Side-chain swaps in a minibinder against a MerR family regulator

The target was a MerR family transcriptional regulator from Bacteroidota, or possibly one domain of it. Its binding site was an almost entirely helical surface, with leucine, isoleucine and valine side chains set among polar and charged ones.

Target sequence: MATVNLISADEVCIHHQLETTFIHDLEHEGLIHISIVDKKTFIPADELPRLEKMIHLYRDLDINVPGIASIDHLLQQVDALHSELWALRNRLRLYEGE

Starting minibinder, 82 residues: GPSPRQTLRAFLRELRRRGLSDLELAGALELFSAAVYDEGADPRKAVKFLLRYFLGVSDSEADRLADDVMREAEAIAAAEHQ

Predicted complex (target, then binder):
């Protein structure tokens, strides 16, 4: 079981000028994981890069949480394709390196 | 101003000039369409976001590239009026 650093959801919301309901809406859509410790909400630190993208979609592009869920799905597909391309290029280098 | 379609064309041309593969361009098309057509986002803001996502450039460089994309989109729009 991996050890996970937790970040206060309240501090993230203050820093980004967000309502805490935004975090709970994301969790409700399955977009982030939260932990409740002593009646406070925490977010795994390793989810922060994904959360920052979602905040960007919300604050800058005015996309609501259901729309963020749809776009996050597409972002994951694009990331998977990029990883697959990288892996294929590495396999091709083994043949070209002769 | 240019239509979202004209903006998309200019955006995909910029990515192609940067060496992105056809598969990456297909992903960019799908993401632009979802943000702009499905969710109603402003095309320039969507282009800026996606330039940062695909190219990993700074916020200021993404603004410059987005302005270039919009200028090209306007040129496409002007040409299509002829």

In the starting model, the binder's second helix lay along the target from Ile63 to Leu85. Its third helix met target His56, Leu57 and Leu61 on one side and Leu75, Val78 and Asp79 on the other. All structures and binding effects described here were computed, and none was measured.

A script made each candidate by swapping residues in the template, meaning the best design so far. Swaps carried forward only when their candidate became the new template.

1. E30D+L31F was predicted to be strongly deleterious. In the binder's second helix, Leu31 had nestled against target Leu74, Leu75 and Val78, while Glu30 only grazed Leu74. The candidate could not be placed reliably on the target. A rigid phenyl ring may have fitted poorly in the leucine's space, though the two swaps were not separated.

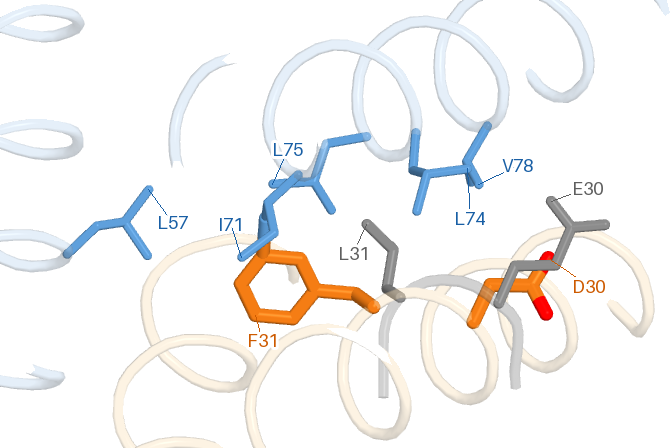
Binder swaps L31F and E30D near target Leu74, Leu75 and Val78, with old side chains in gray, new ones in orange and target residues in blue. Dashes in these pictures mark polar contacts in a single prediction; the text counts only contacts that most of the models share.

2. A46S was expected to hurt badly. Ala46, in the binder's third helix, had made only glancing contact with target Leu61, yet the serine version gave no trustworthy complex. So small a contact does not explain the result, although a hydroxyl might be costly in a tight, nonpolar space.

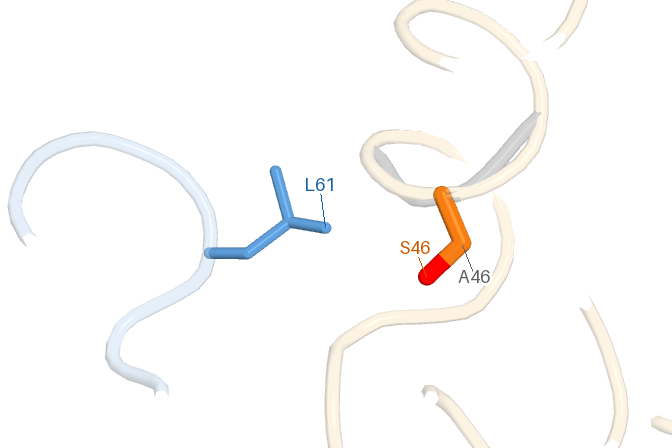
A46S beside target Leu61, with the candidate overlaid on the template's pose.

3. A35L was predicted to be highly beneficial, and this candidate became the template. Ala35, in the binder's second helix, had scarcely reached target Ile63 and Ile71. Leucine settled against target Leu61 and Ile71, and binder Glu39 gained contact with Ile71 too. The longer nonpolar side chain probably filled a hydrophobic gap that alanine had left open.

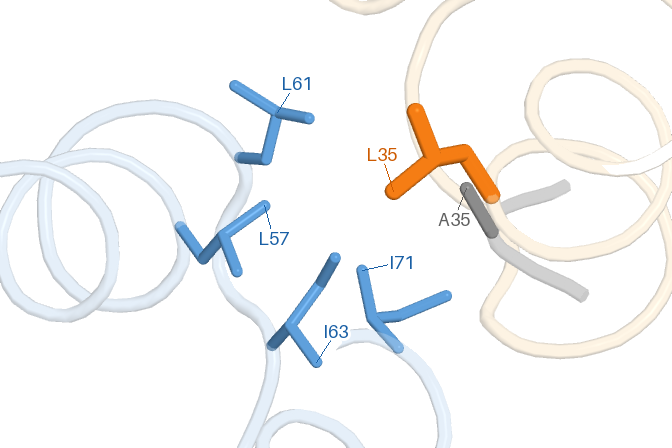
A35L among target Leu57, Leu61, Ile63 and Ile71.

4. The pair L23H+Y53N was expected to hurt considerably. In the binder's second helix, histidine kept Leu23's contact with target Leu85 but lost Leu81. In the third, Tyr53 had leaned on target Leu75 and hydrogen-bonded to Asp79, whereas asparagine bonded to target Lys53. Both swaps gave up nonpolar contact, and either could have been responsible.

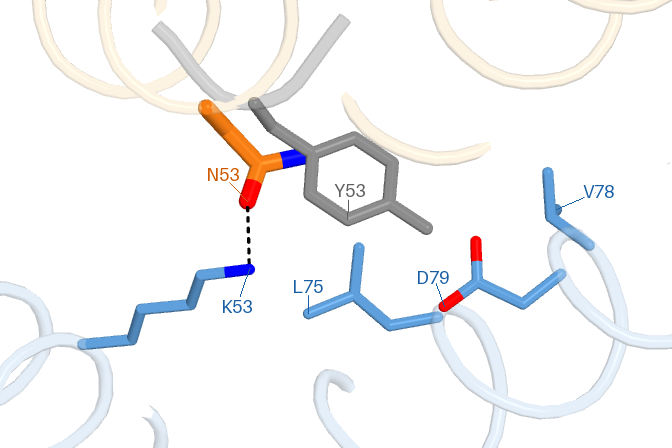
Binder swap Y53N with target Lys53, Leu75, Val78 and Asp79.

5. For L23M+L35E, the predicted effect was severely deleterious. Binder Leu23 had rested on target Leu81 and Leu85, and binder Leu35 on Leu61 and Ile71, but no dependable arrangement emerged after the swaps. Methionine is a fairly mild substitute for leucine, so the likelier cause was glutamate bringing a charge into a hydrophobic patch.

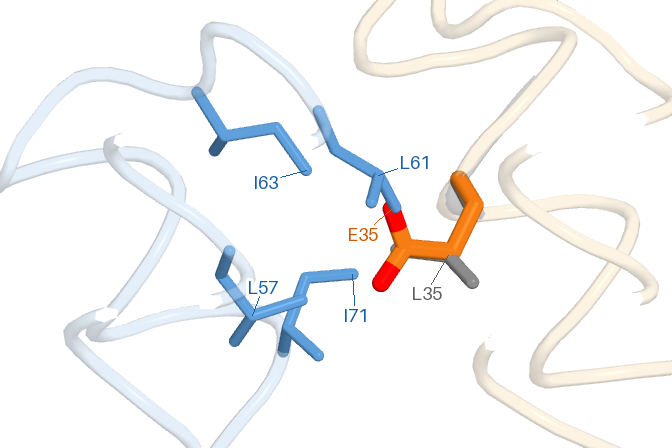
L35E superimposed on the template's pose, near target Leu57, Leu61, Ile63 and Ile71.

6. E24S+L31A was expected to hurt greatly. Both second-helix side chains shrank. Serine barely retained Glu24's contact with target His82, while alanine lost target Val78 and only brushed Leu74 and Leu75. Binder Leu23 picked up contact with His82, which was apparently too little to replace the lost packing.

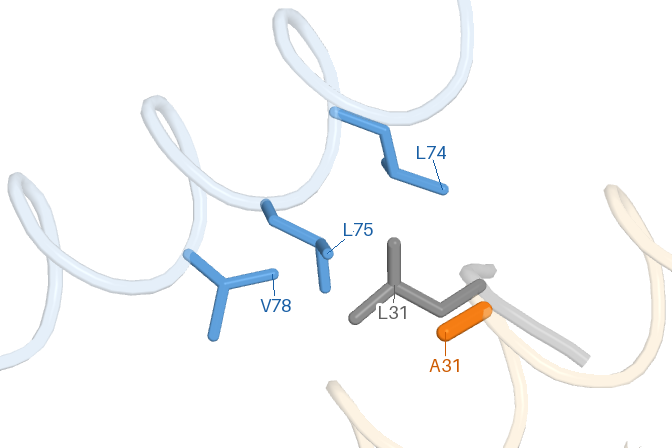
L31A facing target Leu74, Leu75 and Val78.

7. Together, L31H+Y53R were predicted to be very deleterious. No convincing complex formed in the model, so the new contacts were unknown. Binder Leu31 and Tyr53 had both touched target Leu75, and the tyrosine had also bonded to Asp79. A polar histidine plausibly suited the oily surface around Leu75 poorly, but the arginine may have contributed.

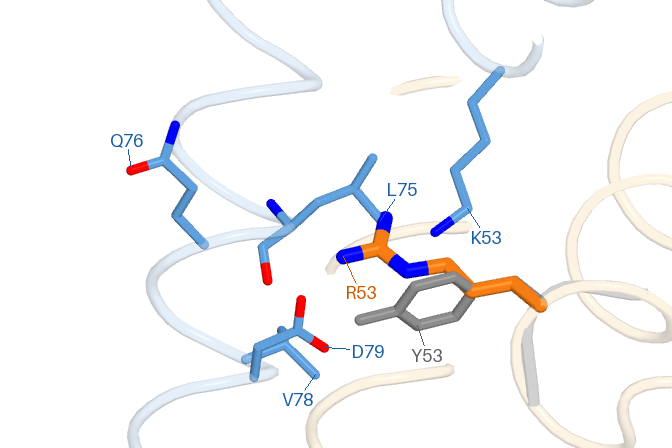
Binder swap Y53R laid over the template's pose, with target Lys53, Leu75, Val78 and Asp79.

8. A46L was expected to hurt severely. Where binder Ala46 had just skimmed target Leu61, leucine left the binder without a reliable position on the target. With both a small polar and a larger nonpolar replacement faring badly, this spot seemed to have little room, perhaps because of the binder's own helix packing.

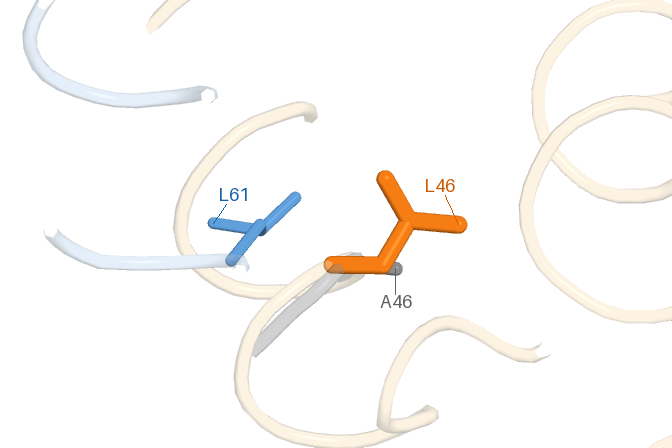
A46L next to target Leu61, shown in the template's pose.

9. S21A was predicted to be neutral, and the template stayed as it was. Ser21, in a binder loop, had lightly touched target Leu85, and alanine touched Arg89 just as lightly. At this edge of the interface, the hydroxyl appeared to matter little.

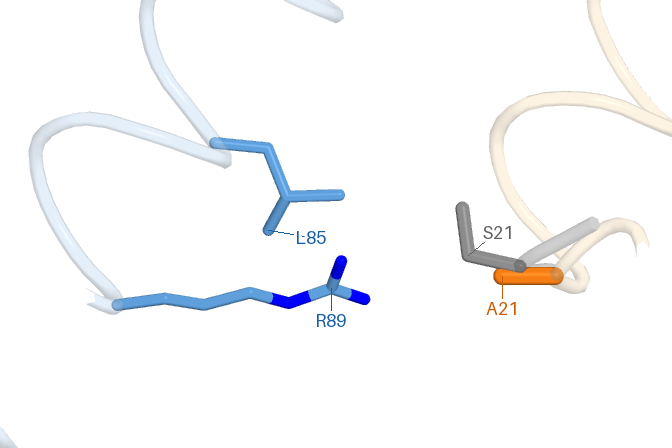
S21A near target Leu85 and Arg89.

10. E24D+A34V was expected to hurt substantially. Locally, these second-helix swaps added contacts: aspartate stayed against target His82 and gained a hydrogen bond to it, while valine pressed on target Ile71 and Leu74, which Ala34 had hardly reached. Binder Arg52 also met target His56. However, binder Leu31 lost target Val78 and binder Glu39 lost Ile71. Valine's branched bulk may have nudged the helix out of place.

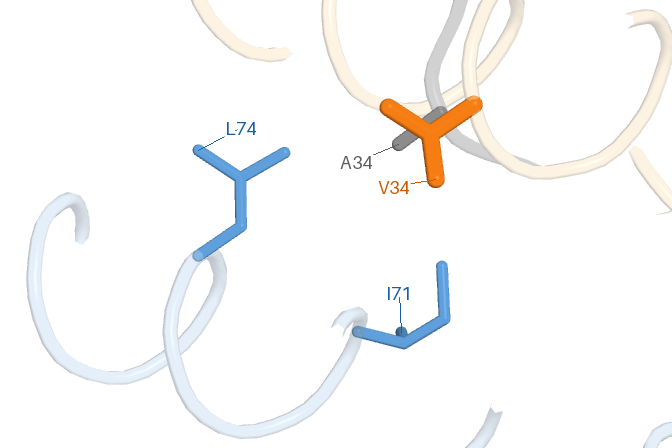
A34V opposite target Ile71 and Leu74.

11. E39Y was predicted to be deleterious. Glu39, late in the binder's second helix, had lain against target Ile63, Gly67 and Ile71. Tyrosine kept these partners and added packing and a hydrogen bond with target Ser70. The contacts did not explain the decline, a reminder that extra interactions need not improve a design.

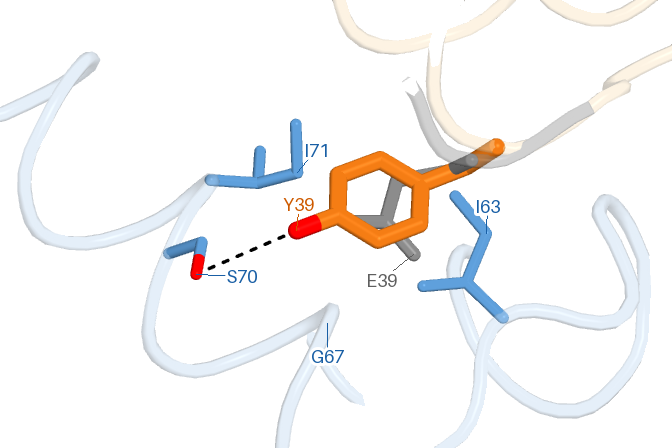
E39Y with target Ile63, Gly67, Ser70 and Ile71.

12. Combining A34V+E39V was expected to hurt a great deal. Binder Ala34 had sat at the fringe of target Ile71 and Leu74, and Glu39 had stretched across Ile63, Gly67 and Ile71. The candidate had no credible docked structure. Valine branches close to the backbone and favors helices less than either original residue, so these swaps may have strained the second helix.

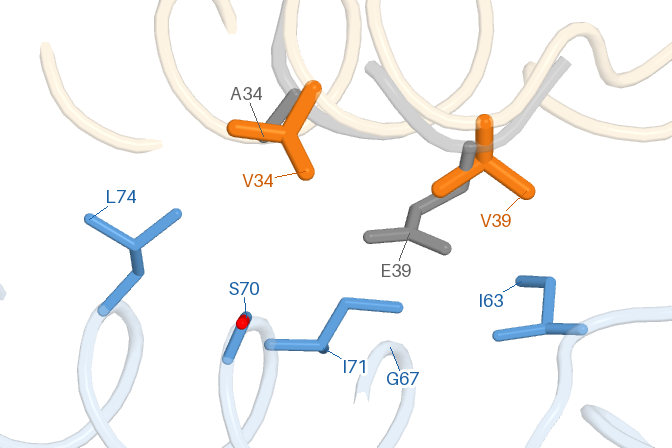
E39V and A34V near target Ile63, Gly67, Ile71 and Leu74.

13. F49V was predicted to be sharply deleterious. From the binder's third helix, Phe49 had covered target His56, Leu57 and Leu61. With valine, the model could not settle on a binding mode. The short side chain probably could not span the surface that the aromatic ring had occupied.

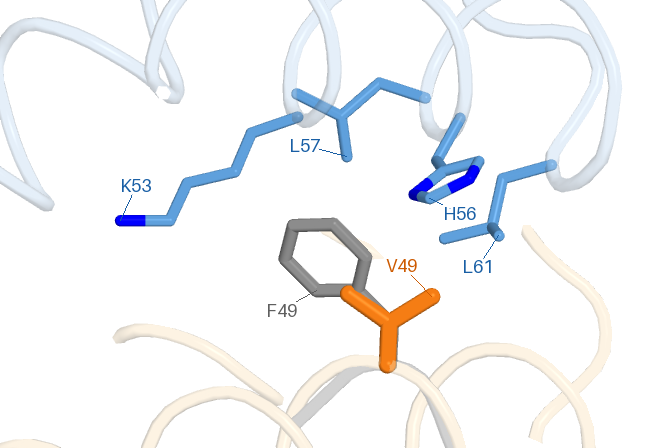
F49V overlaid on the template's pose, beside target Lys53, His56, Leu57 and Leu61.

14. L35M+R52K was expected to hurt. Methionine kept binder Leu35's contact with target Ile71 but traded Leu61 for Ile63. In the third helix, lysine lost Arg52's faint touch on target His56. Binder Leu31, Glu39 and Phe49 also slipped off target Val78, Ile71 and Leu61, respectively. Leucine's shape may have seated the interface better, although neither swap was tested alone.

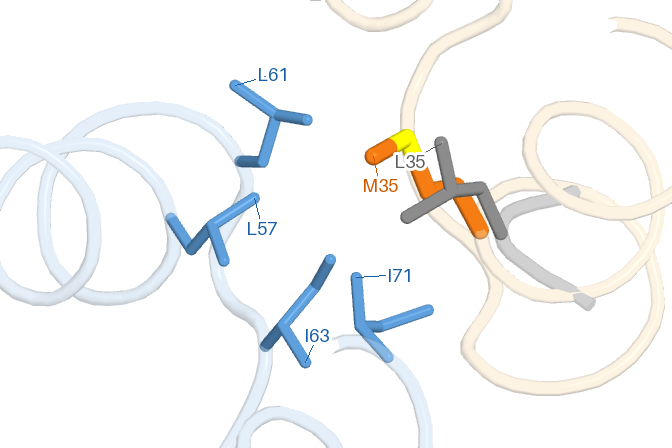
L35M among target Leu57, Leu61, Ile63 and Ile71.

15. E30D+E39Q was expected to help, and both swaps joined A35L in the template. Binder Asp30 grazed target Leu74 as glutamate had, and Gln39 kept the same target partners, Ile63, Gly67 and Ile71. The contacts therefore offered no explanation. Glutamine preserves glutamate's length without its charge, which might suit that nonpolar patch, but the gain belonged to the pair.

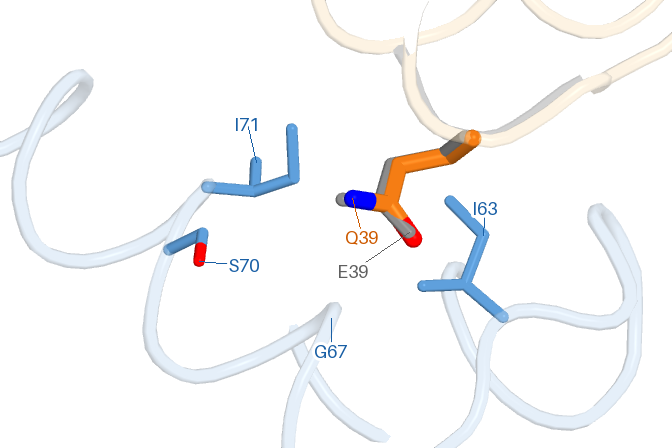
E39Q alongside target Ile63, Gly67, Ser70 and Ile71.

16. With D30P+A41I, the predicted effect was deleterious. In the binder loop between the second and third helices, isoleucine kept Ala41's contact with target Leu61 and added Ile63. Proline still only brushed target Leu74. Binder Glu24 exchanged packing on target His82 for a backbone hydrogen bond, while binder Leu23 lost target Leu81 and binder Leu35 lost Leu61. Proline lacks the amide hydrogen that helices rely on, so it may have distorted the second helix.

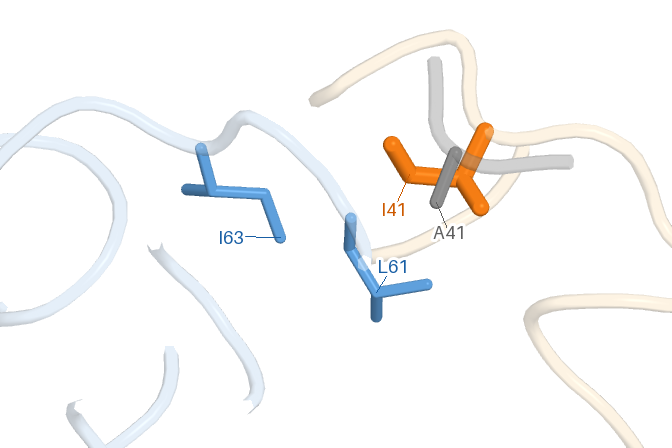
A41I beside target Leu61 and Ile63.

17. F49W+Y53D was predicted to be beneficial, and both third-helix swaps were kept. Like Phe49, tryptophan covered target His56, Leu57 and Leu61, but it replaced packing on target Lys53 with a hydrogen bond to that residue's backbone. Binder Asp53 left the tyrosine's partners, target Leu75 and Asp79, to touch and hydrogen-bond with target Lys53 and His56. Binder Arg52 gained a salt bridge to target Asp60, and binder Phe54 took up Leu75. These gains apparently outweighed binder Leu23 and Leu31 losing target Leu81 and Val78, though neither swap could be credited alone.

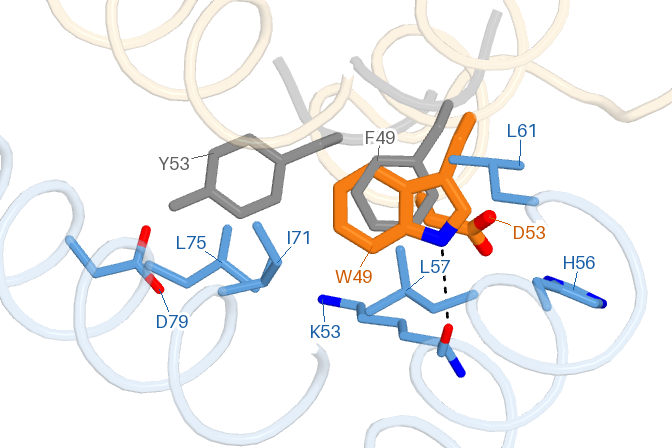
Binder swaps F49W and Y53D with target Lys53, His56, Leu57, Leu61, Leu75 and Asp79.

That last candidate was the best overall, carrying E30D+A35L+E39Q+F49W+Y53D. It was predicted to be far better than the starting design, and its interface was modelled with confidence.

Final sequence: GPSPRQTLRAFLRELRRRGLSDLELAGALDLFSALVYDQGADPRKAVKWLLRDFLGVSDSEADRLADDVMREAEAIAAAEHQ

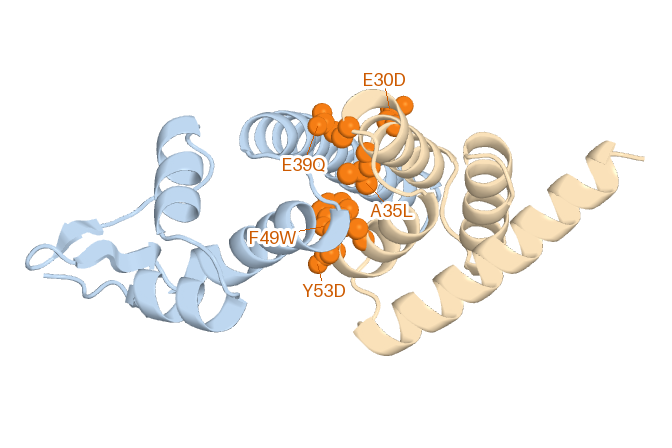
The whole final complex, with the target in pale blue, the binder in pale orange and side chains that differ from the start as orange spheres.

The predictions favored a binder that covered the target's hydrophobic surface with closely fitting side chains. On the binder's second helix, that meant leucine at 35 against target Leu61 and Ile71, the only gain traced to a single swap, and leucine at 31 against target Leu74 and Leu75. Binder Leu23 and Glu24 held the end near target His82, while uncharged glutamine at 39, introduced with Asp30, suited target Ile63, Gly67 and Ile71.

On the third helix, the models favored a large aromatic residue at 49 over target His56, Leu57 and Leu61, with binder Phe54, never varied, covering target Leu75 and Val78. Polar partners completed the rim: binder Asp53, introduced with Trp49, met target Lys53 and His56, and binder Arg52 paired with target Asp60.

The predictions argued against replacing binder Ala46 with serine or leucine, shrinking position 49 to valine, or putting tyrosine at 39. Less directly, since the evidence came from paired swaps, they also disfavored valine at 34, proline at 30, glutamate or methionine at 35, and smaller, polar or aromatic replacements for Leu31.